# Shaping a minibinder against a bacterial translation initiation factor

Our target was a bacterial translation initiation factor, or possibly one domain of it: MAKSKRTGGLVYSTGRVEPTLEEETAPVPSGNMEAVLRIEKKGRRGKTVTVVEIHGVNPEHAKNLGKKLKNACGVGGTTKGTVVELQGDQRVRARELLVKEGLVIKGG

Our starting point was this 86-residue minibinder: SYKEDLELMIKLLREHGEKDEDFKFQARNLIAKVRAAGKGMSPEELRESFEDYFEFSKDEDNEGFLELKKKIFEVLDRYEARKRNQ

The predicted pose of the binder on its target:
């Protein structure tokens, strides 16, 4: 007979979201920094946004990269955690800066 | 005159860019848009450029940046009114 089934599925409500064994193993000791670039439509007017998801850095480092990206592209933007958003389609210029800063680019 | 409004926007952007190195090239690009308005870009396009910039930069809550935003939109309102009566 199978596993106990139930509306008693509350057994999963222990608050044990066990992410420790299934995730949080991404960064390797190699120190590689990576960025994923994509385009989204955001804002009240559906404007184009370049989203830069940065991996292998802490939020403070991501904030510094975000400042460099905004200034290099000459556009508005924000950094939330390790994700930078840039006004418009900045994939070409953003890729150039990120490579110069030592990041491996994925996506785009 | 509306030309004075354009010059005031340029002055505000330049002065802030001189105080904040992280705004320097953003200031240059915004100034270029103000100059384009003087060469025929519509007042609506100019306003949209500033609205887009400040919407994407809303996490910049320092007092100087917020004051720049307020002053820019005050001058924009006046510029647009004067342009309509031209």
């Amino acid at each position: 007979m199978a596993k106990s089934k139930r509306t008693g599925g509350l057994v999963y409500s222990t608050g044990r979201v066990e992410p420790t064994l299934e995730e949080e193993t991404a960064p390797v000791p190699s120190g590689n920094m990576e960025a994923v670039l994509r385009i989204e439509k955001k804002g009240r007017r559906g404007k184009t946004v370049t989203v830069v998801e940065i991996h292998g850095v802490n939020p403070e480092h991501a904030k510094n990269l975000g400042k460099k990206l905004k200034n290099a592209c000459g556009v508005g933007g924000t950094t939330k955690g390790t994700v930078v958003e840039l006004q418009g389609d900045q994939r070409v210029r953003a890729r150039e800066l990120l490579v110069k800063e030592g990041l491996v680019i994925k996506g785009g | 005159s509306y030309k004075e409004d354009l010059e005031l926007m340029i002055k505000l952007l330049r002065e802030h860019g001189e105080k904040d190195e992280d705004f320097k090239f953003q200031a240059r690009n915004l100034i270029a848009k103000v100059r384009a308005a003087g060469k025929g870009m519509s007042p609506e396009e100019l306003r949209e450029s500033f609205e887009d910039y400040f919407e994407f930069s809303k996490d910049e809550d320092n007092e100087g940046f917020l004051e720049l935003k307020k002053k820019i939109f005050e001058v924009l309102d006046r510029y647009e009114a004067r342009k309509r009566n031209q």

The site on the target was rich in positive charge, with Arg45 and Lys47 on one side and a helix carrying Lys67, Lys70 and Asn71 on the other. Between them ran Gly74, Val75, Gly76 and Gly77, a stretch offering mostly backbone. The binder met this surface with its second and third helices and the loop after the third.

Every structure and every change in binding here came from computation rather than measurement. A script chose the substitutions, all in the binder, and applied them to the best design so far.

## Helices 2 and 3 across the site

Let us begin with Glu48Phe/Phe56Leu, which seemed in the prediction to hurt binding. Glu48 had formed salt bridges with the target's Arg45 and Lys47, while Phe56 had rested against its Lys47, Val49, Gly76 and Gln87. The mutant could not be placed with confidence. Losing a carboxylate beside positive charges was a plausible cost, though either substitution could have been responsible.

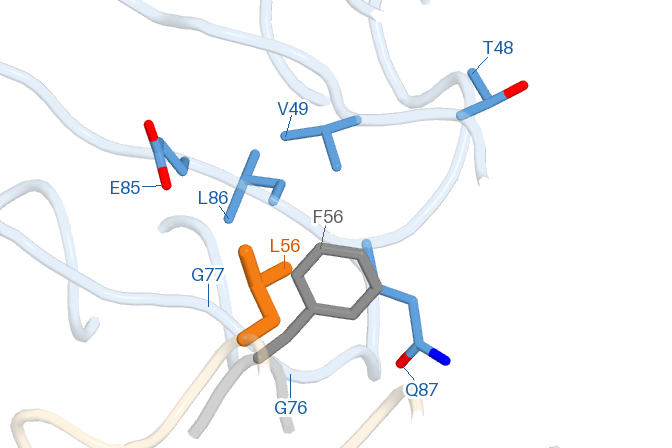
Phe56Leu near the target's Val49, Gly76 and Gln87, with the old side chain gray, the new one orange and target residues blue. These views use one predicted model apiece and draw its polar contacts as dashes; some don't hold up in repeat predictions, and the text doesn't count them.

In this binder, Glu51Lys/Phe56Ser greatly reduced predicted binding. Glu51 had paired with the target's Arg45, so a lysine there presumably turned attraction into repulsion, while serine gave up the broad surface of the Phe56 ring. No reliable complex emerged to tell those effects apart.

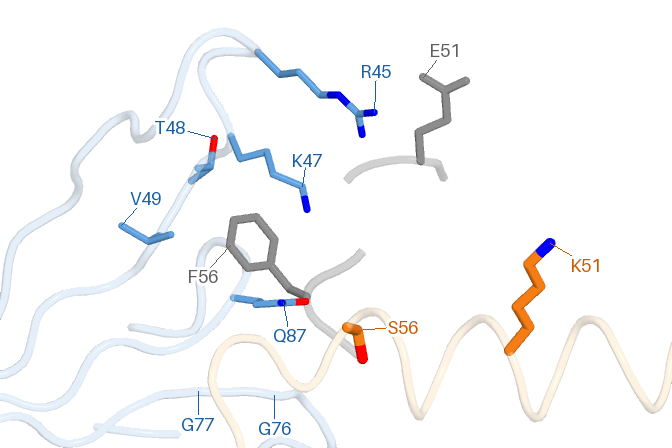
Glu51Lys and Phe56Ser with the target's Arg45, Lys47, Val49 and Gln87.

The Asp22Glu/Tyr53Ala form was predicted to grip the target far less tightly, and its position was uncertain. Asp22 had leaned on the target's Lys67, and Tyr53 had covered its Val75 and Gly76. Since glutamate kept the charge, the missing ring was the likelier culprit: a flat aromatic can lie close against glycine backbone.

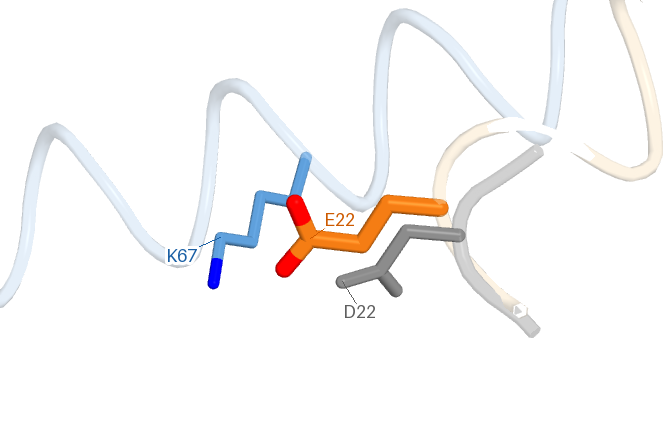
Asp22Glu beside the target's Lys67, with the mutant laid onto the earlier design's pose.

With Glu21Thr/Asn29Thr, predicted affinity was essentially neither gained nor lost. Binder position 21 only grazed the target's Asn71, before and after. Thr29 lost the packing that Asn29 had made against the target's Gly74 but kept the hydrogen bond to its backbone, suggesting that another short donor could do the job. The starting design stayed in place.

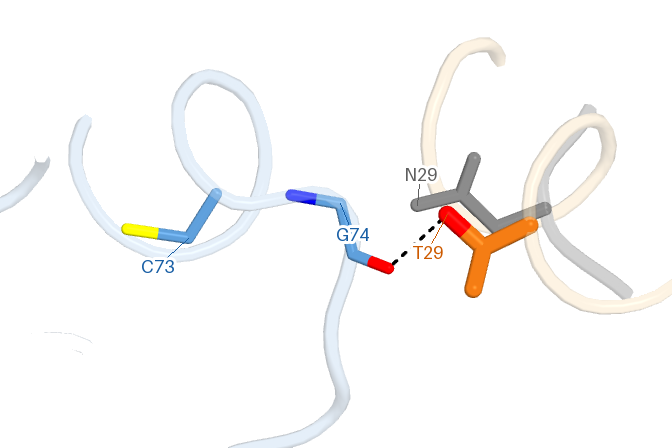
Asn29Thr next to the target's Cys73 and Gly74.

Judged against that design, Phe25Tyr/Gln26Ser/Phe56Thr had a much looser predicted hold. Phe25 had touched the target's Asn71 and made a backbone hydrogen bond to it, and Gln26 had lain against its Gly74 and Val75. Shortening residues 26 and 56 may have stripped contact from both helices, but the model gave no dependable arrangement to inspect.

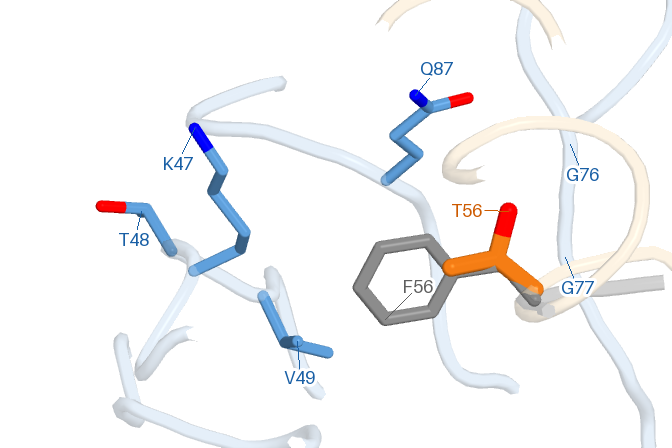
Phe56Thr near the target's Lys47, Val49, Gly76 and Gln87, with the mutant laid onto the earlier design's pose.

For Met9Ile/Phe56Ala, the computed comparison came out better, and this became the best design so far. Binder residue 9, in helix 1, made no lasting target contact in either form. Ala56 touched less of the target than phenylalanine had, keeping Gly76 and Gln87, while the binder's Asp52 gained a backbone hydrogen bond to Gln87. Perhaps the methyl let helix 3 seat differently, although an indirect contribution from Ile9 could not be excluded.

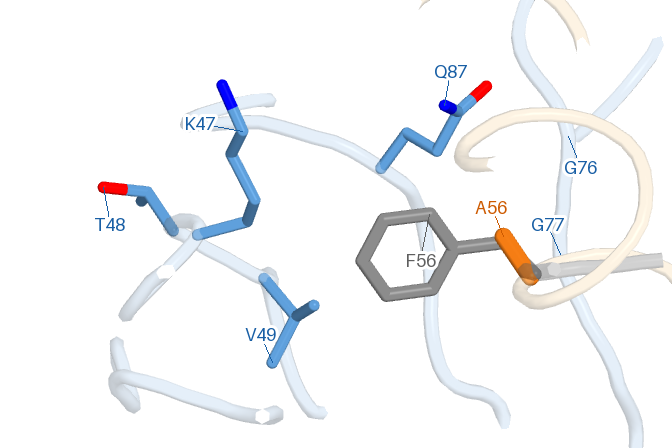
Phe56Ala among the target's Lys47, Val49, Gly76, Gly77 and Gln87.

## Around the target's Gly76 and Gln87

On that new background, Asp52Leu/Tyr53Asn appeared to hurt predicted binding badly, leaving no trustworthy pose. Asp52 had formed salt bridges with the target's Arg45 and Lys47, which leucine could not do. Asparagine, meanwhile, lacked the ring that Tyr53 had laid over the target's Gly76. Both losses probably mattered.

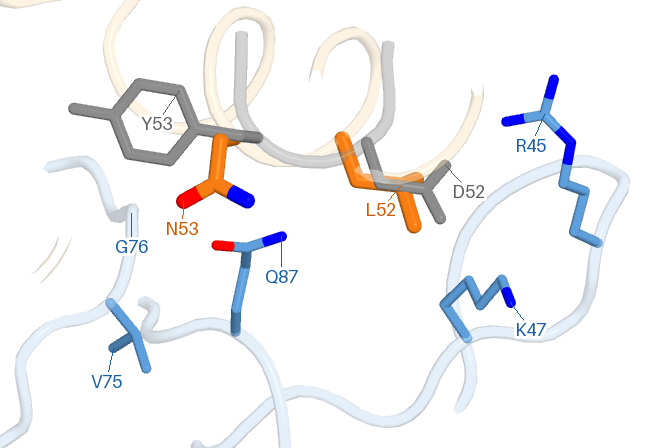
Asp52Leu and Tyr53Asn near the target's Arg45, Lys47 and Gly76, with the mutant laid onto the earlier design's pose.

Tyr53Trp/Ala56Gly sharply reduced modelled binding, and the binder found no convincing position. Both original residues had touched the target's Gly76. Tryptophan remained aromatic but may have been too large, while glycine removed the methyl facing the target's Gln87 and could have loosened the end of helix 3.

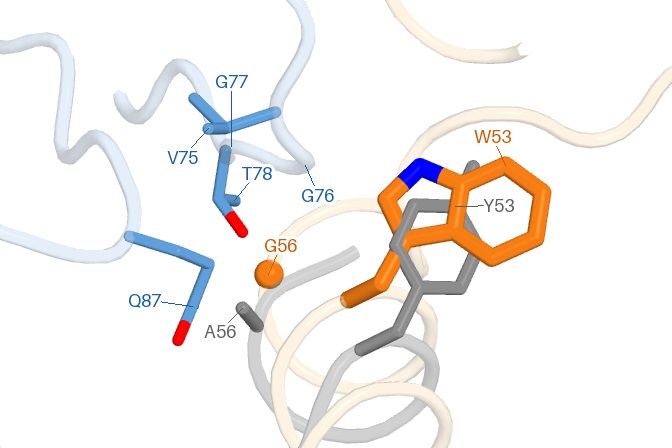
Tyr53Trp and Ala56Gly facing the target's Val75, Gly76, Gly77 and Gln87.

The Phe25Glu/Asp52Thr/Glu60Arg form was expected to grip much less tightly, again without a clear pose. It removed the ring against the target's Asn71 and the carboxylate paired with its Arg45 and Lys47. It also put a positive charge where Glu60 had brushed the target's Lys70. On so basic a surface, the changes at 52 and 60 were natural suspects.

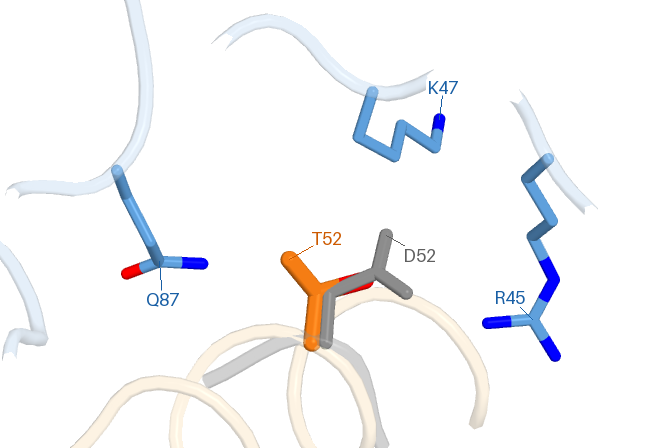
Asp52Thr near the target's Arg45, Lys47 and Gln87, with the mutant laid onto the earlier design's pose.

## Helix 2 at Asn71 and the loop after helix 3

As a result of Glu21Pro/Phe25Gly, a great deal of predicted affinity was gained, and both substitutions were carried forward. Pro21, like the glutamate, scarcely reached the target's Asn71. Gly25, however, traded the ring's packing for a backbone hydrogen bond to Asn71, and the binder's Lys24 made one too. Its Asn29 picked up packing on the target's Gly74 and its Tyr53 on Val75, though Glu48 lost packing on Arg45.

My reading was that removing the side chain let helix 2 come closer, while proline, often comfortable at the start of a helix, may have steadied it. Neither substitution was tested alone.

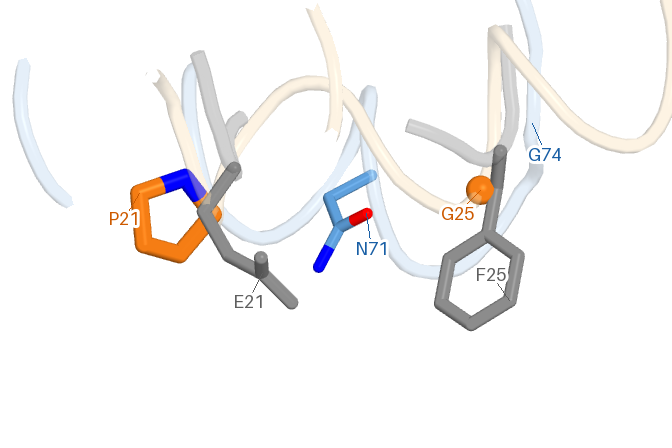
Glu21Pro and Phe25Gly beside the target's Asn71 and Gly74.

Against this new best design, Pro21Leu/Asp59Met had a looser predicted hold. Leu21 actually gained a backbone hydrogen bond to the target's Asn71. But Asp59 had by now formed a salt bridge with the target's Lys63 and hydrogen bonds to its Thr78 and the backbone of Thr79, whereas methionine merely rested on Thr78. The lost polar network offered the simplest explanation.

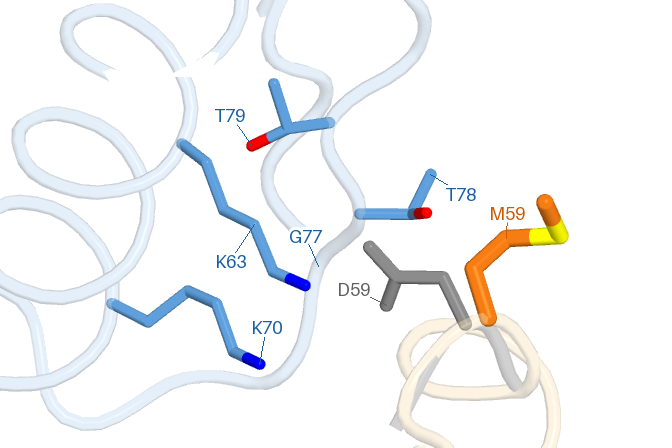
Asp59Met near the target's Lys63, Thr78 and Thr79.

For Gly25Gln/Ala56Ser/Glu60Tyr, the computed verdict was far worse. Gln25 kept the backbone bond to the target's Asn71 and added packing there and on Gly74. Ser56 kept most of alanine's contacts but lost a backbone hydrogen bond with the target's Thr78. Tyr60 gave up a salt bridge with the target's Lys70, spreading instead from Lys63 to Thr78 and hydrogen bonding to Thr79. The extra contact apparently did not compensate for what was lost.

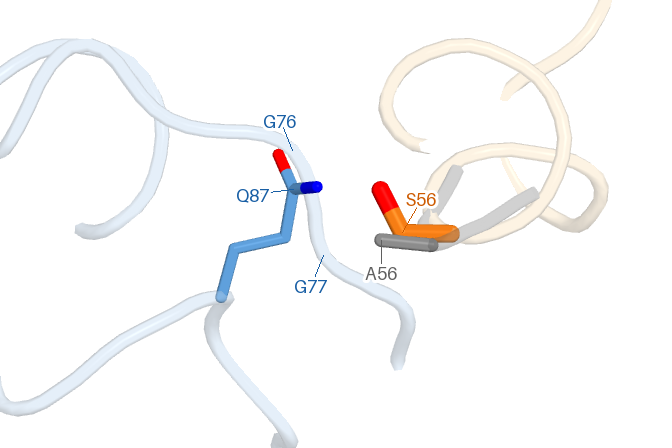
Ala56Ser facing the target's Gly76, Gly77 and Gln87.

Tyr53Gln/Asp59Val looked very damaging to predicted binding, and no credible complex formed. Glutamine could not reproduce the flat face that Tyr53 had presented to the target's Val75 and Gly76. Valine offered nothing to replace the polar bonds between Asp59 and the target's Lys63, Thr78 and Thr79. Either could have explained the drop.

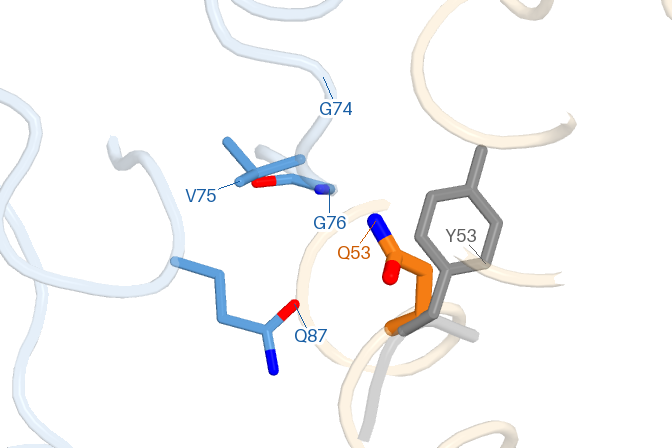
Tyr53Gln beside the target's Gly74, Val75, Gly76 and Gln87.

Glu55Asp/Ser57Asn/Lys58Glu boosted predicted binding and became the best design so far. Binder position 55 had no persistent target contact either way. Asn57 kept serine's hydrogen bond to the backbone of the target's Gly77 and added one to Lys70. Lys58 had found no steady partner, but Glu58 formed a salt bridge with the target's Lys80.

Elsewhere, the binder's Pro21 and Asp59 gained backbone hydrogen bonds to the target's Asn71 and Thr78, respectively, and its Glu48 regained packing on Arg45. A more acidic loop plausibly suited the surrounding lysines, but the credit belonged to the three substitutions together.

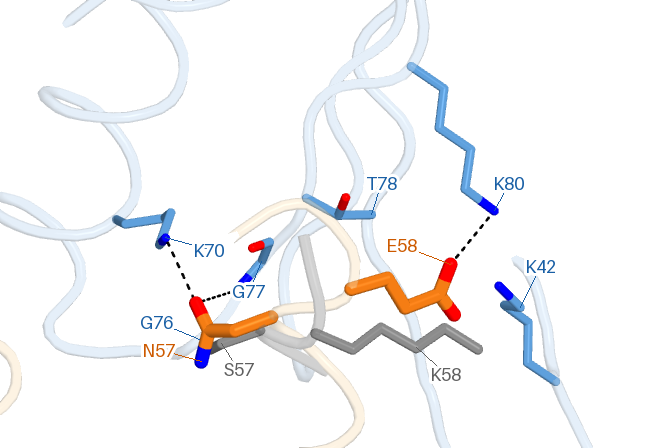
Ser57Asn and Lys58Glu near the target's Lys70, Gly77, Thr78 and Lys80.

## Along the target's Gly74 to Gly77 and its neighboring lysines

The Ala56Tyr/Asn57Lys/Glu60Arg form was modelled as gripping far less tightly, with no secure placement. It put a large ring where alanine had met the target's Gly76 and Gln87. It also replaced Asn57 and Glu60, both partners of the target's Lys70, with positive residues likely to repel it.

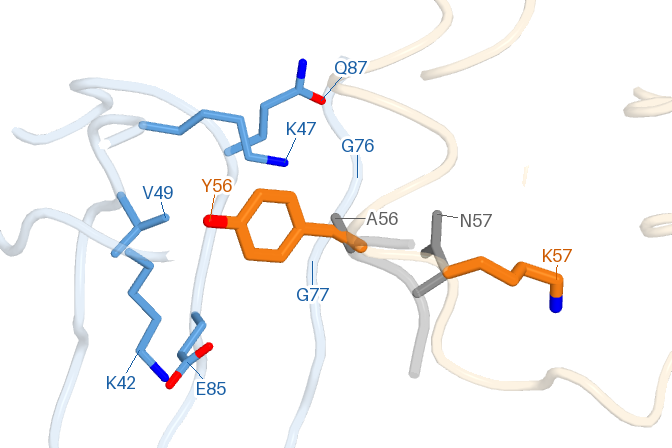
Ala56Tyr and Asn57Lys near the target's Lys42, Lys47, Gly77 and Gln87.

With Gly25Phe/Gln26Met/Ala56Phe, much predicted affinity was lost and the pose became uncertain. This mutant restored the starting rings opposite the target's Asn71 and Gly76, and replaced the glutamine lying against its Lys70, Gly74 and Val75. The starting design had accommodated both rings, so any crowding may have depended on the revised interface, and Met26 could equally have been at fault.

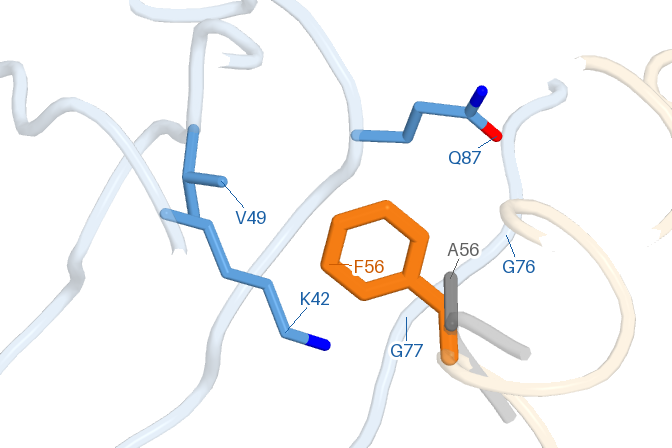
Ala56Phe near the target's Lys42, Val49, Gly76 and Gln87.

Compared with the best design so far, Gln26Met/Ala56Val also had a far looser predicted hold and no reliable pose. Methionine removed the polar amide of Gln26 beside the target's Lys70 and Gly74, and branched valine may have fitted poorly where alanine had met its Gly76. Met26 was shared with the previous mutant, but both also changed position 56, so the blame stayed unresolved.

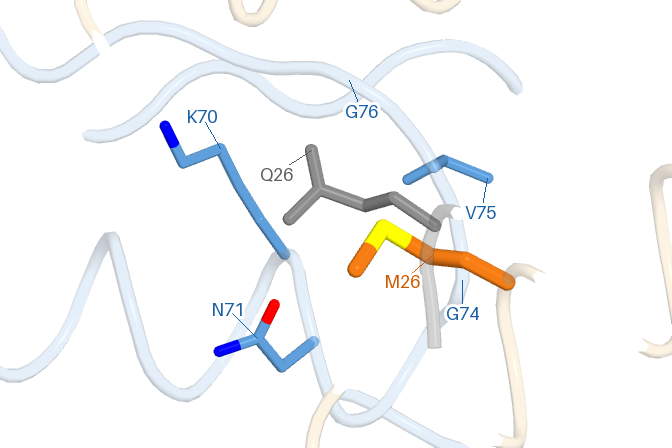
Gln26Met beside the target's Lys70, Asn71, Gly74 and Val75.

For Phe23Tyr/Asn29Gln/Glu60Phe, the prediction came back much worse, without a well-defined complex. Phe23 had only skimmed the target's Asn71. Glutamine may have been too long to keep the hydrogen bond from Asn29 to the backbone of the target's Gly74, and phenylalanine could not replace the salt bridge from Glu60 to its Lys70.

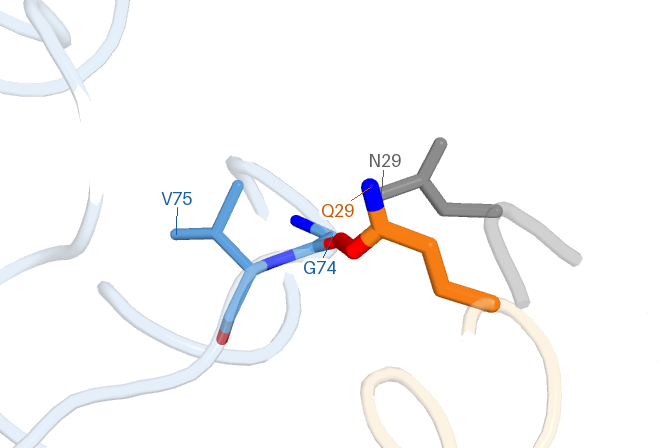
Asn29Gln next to the target's Gly74 and Val75.

## The interface as a whole

The best design overall carried Met9Ile/Glu21Pro/Phe25Gly/Glu55Asp/Phe56Ala/Ser57Asn/Lys58Glu. It was predicted to bind far better than the start, with a confidently modelled interface.

Here is its sequence: SYKEDLELIIKLLREHGEKDPDFKGQARNLIAKVRAAGKGMSPEELRESFEDYFDANEDEDNEGFLELKKKIFEVLDRYEARKRNQ

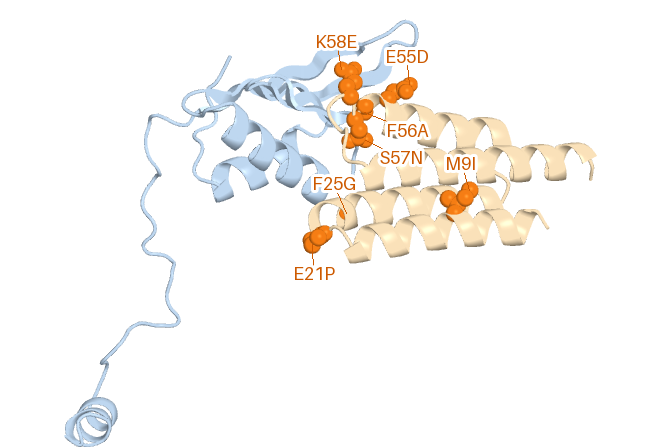
The whole final complex, with the target pale blue, the binder pale orange and side chains that differ from the start as orange spheres.

So what did this target want? The predictions favored acidic side chains facing its positive charges: the binder's Glu48 and Asp52 at Arg45 and Lys47, Glu58 at Lys80, Asp59 at Lys63 and Glu60 at Lys70. Short polar residues served the exposed backbone, with binder Asn29 bonding to Gly74, Asn57 to Gly77 and Asp59 to Thr78 and Thr79. Threonine appeared tolerable at 29.

Between the charged patches, the predictions favored a close fit. Binder Gly25, introduced with Pro21, accompanied backbone bonds from helix 2 to the target's Asn71. Gln26 and Tyr53 covered the target's Gly74 to Gly76, and Ala56 met its Gly76 and Gln87. Smallness alone did not explain position 56, since mutants with glycine or serine there fared poorly too.

Because substitutions always came in groups, these preferences remained inferences. The predictions argued against replacing Tyr53 or Gln26, returning bulk to positions 25 and 56, and putting positive or hydrophobic side chains where the binder's acids met the target's lysines and arginine.